Engineer: The target is a DUF6894 family protein from Hyphomicrobiales, and the binder is a 90-residue minibinder.

Target: MSDTPHSQEDAFGLPPQPPSRRFYFDISDGEKLIVDDTGLELDGLQAAQDEAVRGLSEIAKDALPDGVRRDFIVEVRDEGGRKLLRASLSLTVEKL

Starting design: DKEELEEIIEILKQMMRRGKWMLMMIQLRIQKFEDKIDDDDDDDDEELVEELKELFAIFKKKFSIRMEHNERVIRKIKEEMKRRKEEEDQ

Predicted starting complex, target first:
Amino acid sequence: MSDTPHSQEDAFGLPPQPPSRRFYFDISDGEKLIVDDTGLELDGLQAAQDEAVRGLSEIAKDALPDGVRRDFIVEVRDEGGRKLLRASLSLTVEKL
Amino acid sequence: DKEELEEIIEILKQMMRRGKWMLMMIQLRIQKFEDKIDDDDDDDDEELVEELKELFAIFKKKFSIRMEHNERVIRKIKEEMKRRKEEEDQ
């Protein structure tokens, strides 16, 4: 008897089926592309987005020598190769 | 307690993910360096880059195997924690 559906996350009264999924993170600096062939097991697209943002911050921290401009792009793919989202980070330094 | 165990698991996951990103950044650096050497036509540097690529491939392979294993272990632990929570709620 599921005729009182409200305040449920799923309209059918069932918990969502968010199995862990494997996401792949390809990295680019505008010139080179590193294709991720290992991936990460994450709990859905939001987790993959959070991870892409975190990964960009790691890349930026590790890549800060004396460059005037650094541009990095991370594209998230699923196991079937479909591109799901893109995150980018640009660092520019101006001497005043 | 259960919340503390979840925090420890999350820290371990972050450590593995951090290592993955570092390896991908290193791979990017190697590819960019390789391009500079091809333009310079220096055979000694090409040999060094090939040796470095072989070393890196070994590290990357071992890291990937270990990471996939650790992911399976963590998944089993989280499944057990979820099962115990469901028993607790009954």

How does it sit?

Analyst: The binder's first helix lies across target strand residues F25 and I27 and the helix running through E51, G55 and I59. Its second helix reaches the target's R22, T38, L40 and E41. All structures and binding outcomes here come from evaluating computer models, not from measurement.

Engineer: Binder M67, in the second helix, rests against target L40. What does M67A do?

Analyst: Predicted binding is unchanged, so the parent sequence stays. Alanine makes no lasting target contact, suggesting that the methionine contributes little.

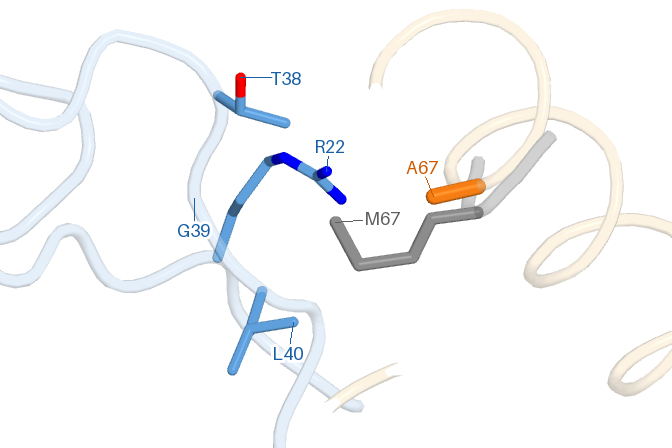
M67A near target T38 and L40, with the old side chain gray, the new one orange and target residues blue. The close-ups each come from a single predicted structure, whose polar contacts are dashed; the discussion ignores those that don't recur across predictions.

Engineer: What about R17E, Q27L and K78M together? Binder R17 touches target L40 and E51, Q27 touches I34, and K78 has no regular partner.

Analyst: That variant ranks worse and is dropped. L27 keeps the I34 contact and M78 stays free. E17 forms a salt bridge with target R54 but sits beside the negative E51. Repulsion may contribute, though no mutation is isolated.

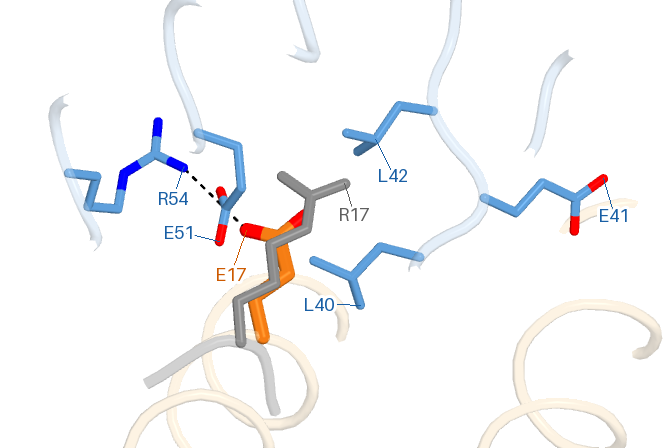
R17E beside target L40, E51 and R54.

Engineer: Binder E71 pairs with target R22 and hydrogen-bonds to the backbone of E41, close to that residue's like charge. How does E71F fare?

Analyst: It ranks about level and is not kept. F71 leans on target L40, while the old polar contacts disappear, along with binder S64's hydrogen bond to T38. Nonpolar contact and relief from repulsion may offset those losses.

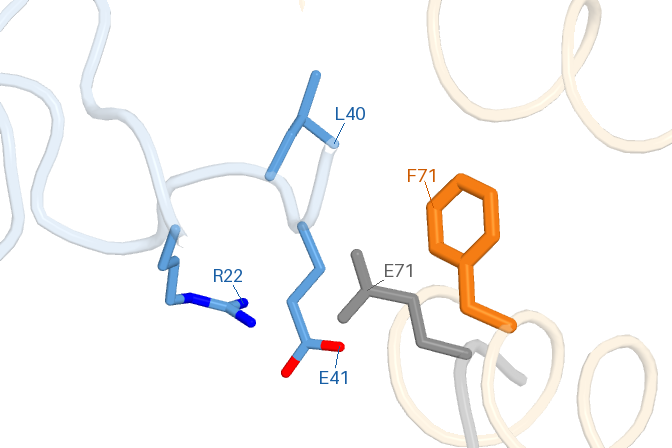
E71F near target R22, L40 and E41.

Engineer: Suppose we combine R17Q, M67R and E71I, changing the binder's contacts with target L40, E51, R22 and E41?

Analyst: This is expected to be a much weaker binder, so it is dropped. Q17 only grazes target E51 and R54, R67 still touches L40, and I71 has no partner. Binder S64's hydrogen bond to T38 also goes. The losses may add up, but their shares are unclear.

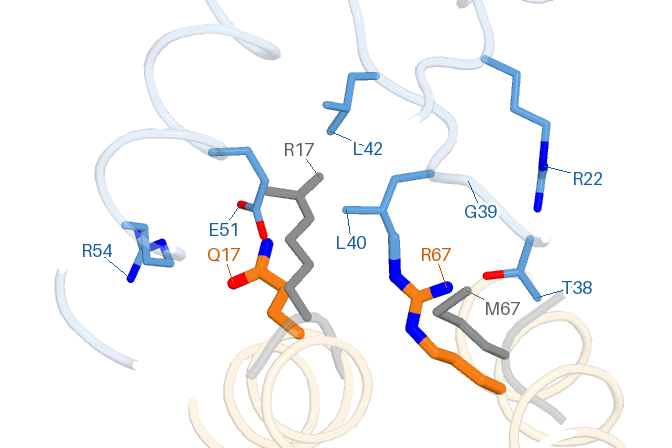
R17Q and M67R around target R22, L40, E51 and R54.

Engineer: Binder K20 pairs with target D36 and touches G39 and L40, M67 touches L40, and E68 pairs with R22. What happens with K20H, M67A and E68A?

Analyst: Predicted binding holds steady, and the parent sequence remains. H20 hydrogen-bonds to target D36 and lies against T38, G39 and L40, while binder M25 gains contact with E58. Neither alanine engages the target, so both original salt bridges appear dispensable in this combination.

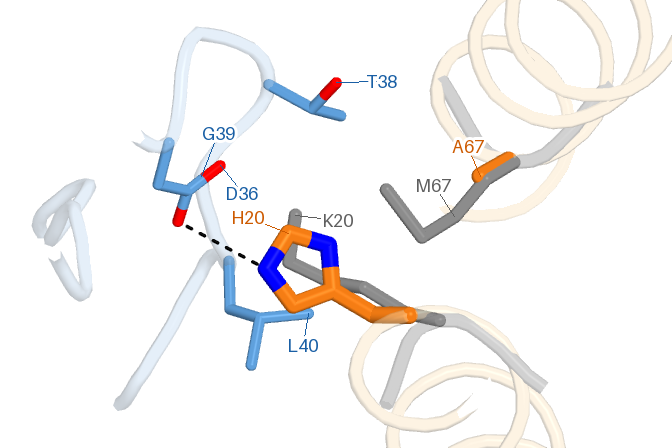
K20H and M67A near target D36, T38, G39 and L40, with the old binder laid onto the new pose.

Engineer: And Q14S, W21A and M25Q? Binder Q14 has no partner. W21 contacts target F25, I27, G55, I59 and V74 and hydrogen-bonds to E51, while M25 touches I59 and D62.

Analyst: The variant ranks far worse and is discarded. S14 stays free, A21 reaches only target E58 and I59, and Q25 touches D62 and hydrogen-bonds to the I59 backbone. Neighboring binder residues lose contacts too. Emptying the tryptophan's largely hydrophobic pocket is the likeliest cause, though it is not isolated.

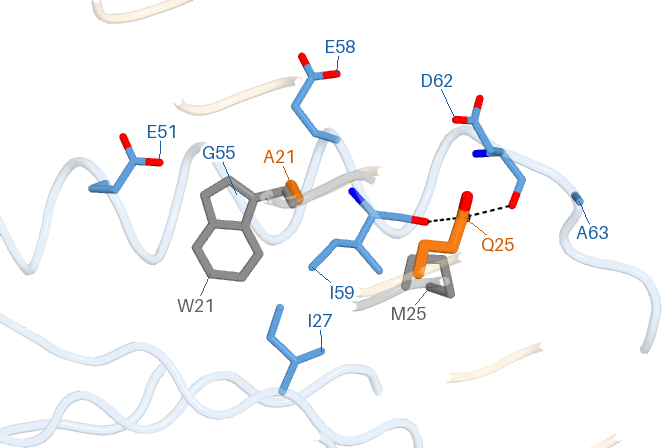
W21A and M25Q facing target I27, E51, E58, I59 and D62.

Engineer: How about W21T, L28K and D35Y? Binder W21 occupies that pocket, L28 touches target D29, K32 and I34, and D35 pairs with the target's K32.

Analyst: They are expected to hurt greatly and are not kept. T21 only hydrogen-bonds to target R54, and Y35 has no partner. K28 keeps I34 and pairs with D29, while the binder's K32 loses its bridges to D29 and E31. New contacts elsewhere, including binder K13 with target D43, apparently cannot offset these losses.

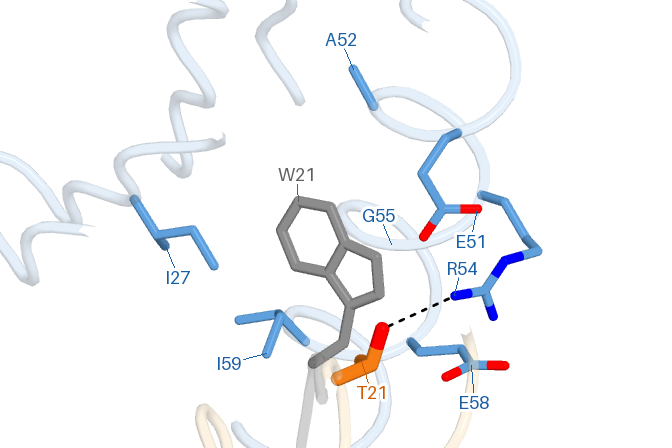
W21T among target I27, E51, R54, G55 and I59.

Engineer: Binder R18 forms a salt bridge with target E58, near the positive K61. What does R18F do?

Analyst: Predicted binding is essentially the same, so the parent sequence stays. F18 rests against target E58. Losing an attraction and a repulsion together may roughly cancel out.

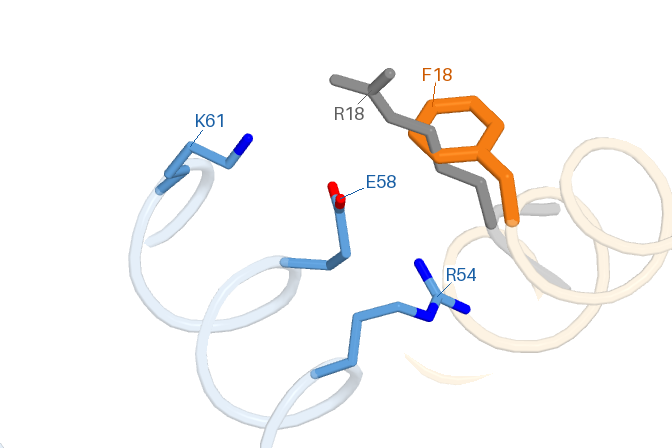
R18F beside target R54, E58 and K61.

Engineer: What about W21Y alone, in the binder position lying between the target's strands and helix?

Analyst: It is predicted to bind worse and is dropped. Tyrosine keeps the hydrogen bond to target E51 and touches I27, G55 and I59, but misses F25 and V74. Binder Q31 also loses I34. The smaller ring probably underfills the pocket, consistent with the alanine and threonine variants.

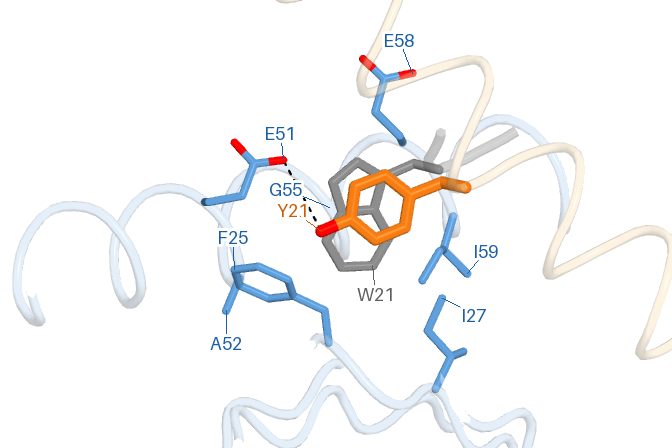
W21Y among target F25, I27, E51, G55 and I59.

Engineer: Consider R29H, S64L and E71Q. Binder R29 has a salt bridge and backbone hydrogen bond with target D62, S64 hydrogen-bonds to T38, and E71 engages R22 and E41.

Analyst: Predicted binding is reduced, so none is kept. H29 only brushes target D62, L64 touches T38 without the hydrogen bond, and Q71 has no partner. E71F tolerated similar losses in the second helix, which casts suspicion on R29H, although phenylalanine also added a contact.

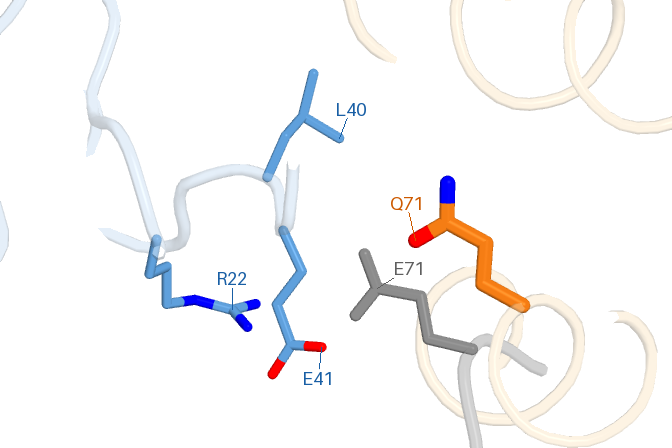
E71Q near target R22, L40 and E41.

Engineer: What of R17Q, Q27E and F56Y? Binder R17 touches target L40 and E51, Q27 touches I34, and F56 has no partner.

Analyst: The ranking hardly moves, and the parent sequence stands. Q17 and E27 preserve those contacts, Y56 stays free, and binder E71 settles against target E41. So R17Q can be tolerated, and the earlier large drop probably involved its companion mutations.

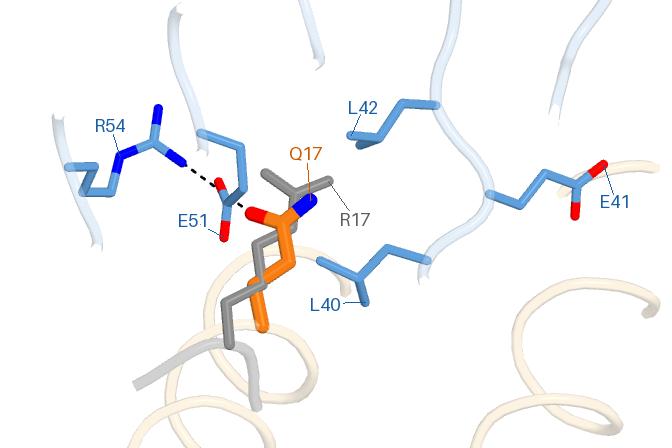
R17Q beside target L40, E51 and R54.

Engineer: What does K20E do, where the binder's lysine pairs with target D36 and touches G39 and L40?

Analyst: It is expected to be a far weaker binder and is discarded. E20 merely skims target T38, and binder E71 loses its hydrogen bond to the E41 backbone. The acidic D36 probably repels glutamate, costing the surrounding contacts too.

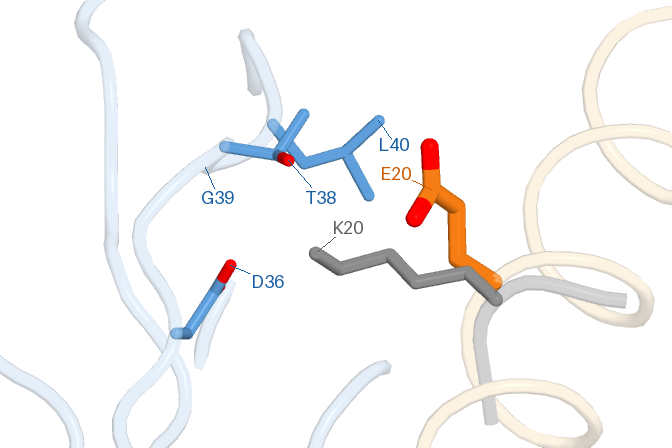
K20E near target D36, T38, G39 and L40.

Engineer: And K20L, replacing that same lysine beside target D36, G39 and L40?

Analyst: Predicted binding is improved, and this becomes the parent sequence. L20 nestles against target D36, T38 and L40. That comes despite losing the salt bridge and, farther along, binder L28's contact with D29, Q31's with I34 and K32's bridge to E31. Leucine probably covers this patch without the cost of burying a charge.

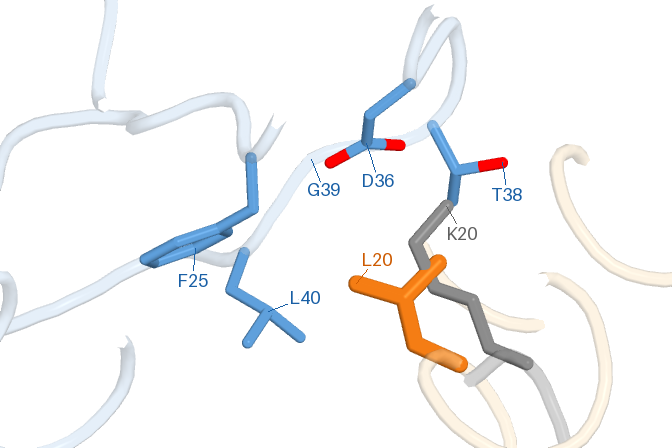
L20 replacing lysine in K20L, beside target D36, T38 and L40.

Engineer: On that background, what about M24L, Q27H and Q31S? Binder M24 now touches target I27, I34 and D36, Q27 touches I34, and Q31 touches the target's K32.

Analyst: The variant is predicted to bind better, and all three carry forward. L24 contacts target I27 and D36, H27 keeps I34, and S31 only grazes K32 and I34. Binder L28 gains I27 and D29, and binder K32 also settles against D29. The helix may seat more snugly, but no single mutation can take credit.

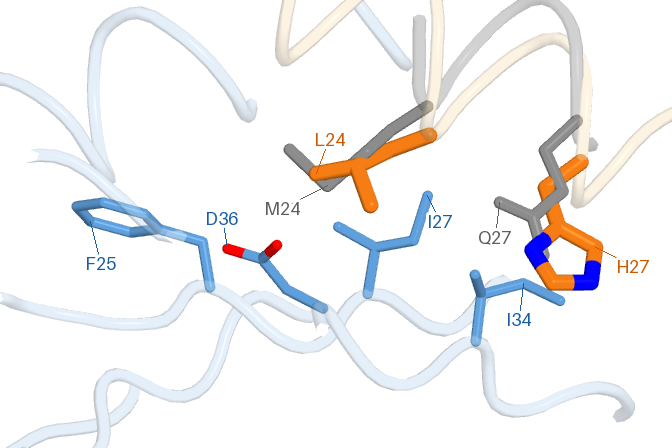
M24L and Q27H facing target I27, I34 and D36.

Engineer: How do M25I, D40S and S64R fare? Binder M25 touches target E58, I59 and D62, D40 is in a loop without target contact, and S64 hydrogen-bonds to T38.

Analyst: Predicted binding is unchanged, so they are not adopted. I25 keeps the same neighbors, S40 stays free, and R64 touches target T38 without the hydrogen bond. Binder L28 gains the target's K32, while binder K32 loosens against D29. Isoleucine seems an adequate substitute, and the hydrogen bond looks optional.

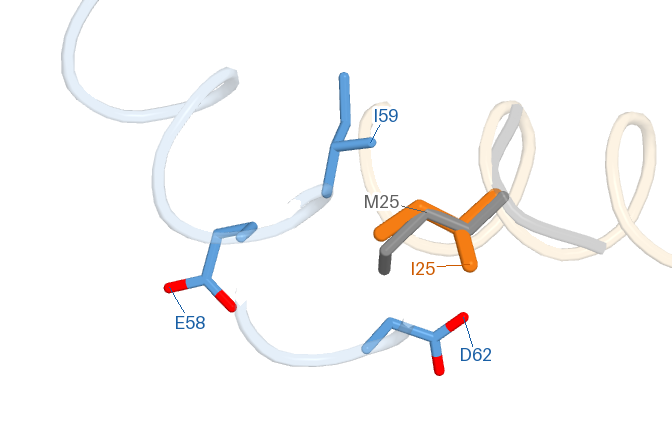
M25I facing target E58, I59 and D62.

Engineer: The binder's K32 forms salt bridges with target D29 and E31. What does K32R do?

Analyst: It ranks about the same and is not kept. R32 holds target D29 but loses E31 and approaches the positive R70, while binder S31 gains contact with the target's K32. Keeping a positive charge at D29 may be enough.

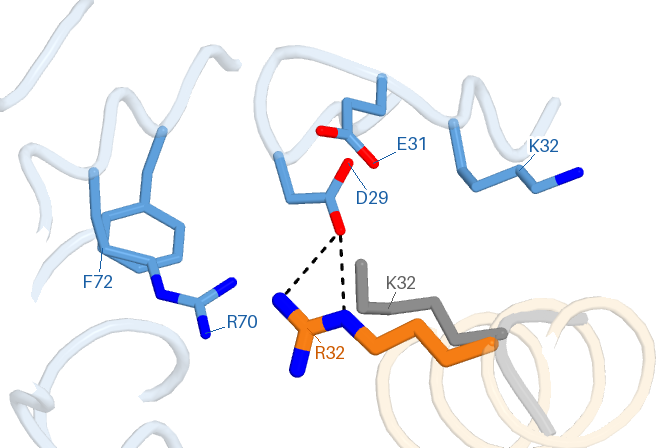
K32R near target D29, E31 and R70.

Engineer: Which design is best overall?

Analyst: The one carrying K20L, M24L, Q27H and Q31S, which is predicted to bind better than the start.

Final design: DKEELEEIIEILKQMMRRGLWMLLMIHLRISKFEDKIDDDDDDDDEELVEELKELFAIFKKKFSIRMEHNERVIRKIKEEMKRRKEEEDQ

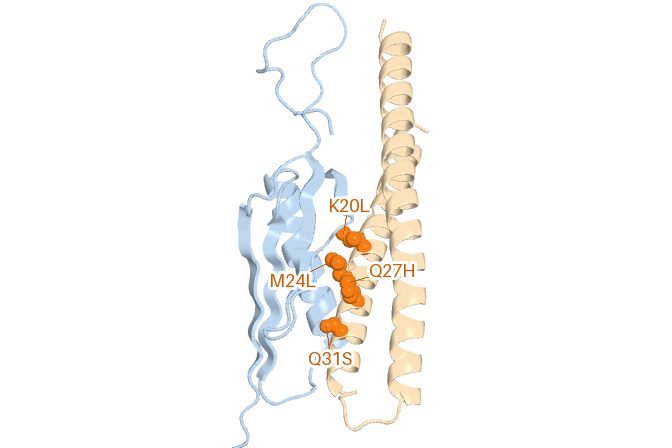
The final complex, with the target pale blue, the binder pale orange and side chains that differ from the start as orange spheres.

Engineer: So what does this target want from a binder?

Analyst: The predictions favor a helix anchored by tryptophan at binder position 21, filling the pocket lined by target F25, I27, I59 and V74 and hydrogen-bonding to E51. At position 20 they favor leucine against target D36, T38 and L40. Nonpolar side chains at binder positions 24, 25 and 28 extend that surface over target I27, I59 and I34, with L24, H27 and S31 supported only as a set.

Around the edge, the best design keeps binder R29 and K32 facing target D62, D29 and E31, though the evidence for needing those charges is less direct. Binder positions 18, 67 and 71 each tolerate a nonpolar replacement, but combined changes involving 71 rank worse. The predictions argue most clearly against a smaller side chain at 21 or an acid at 20, and more tentatively against an acid at 17, beside target E51.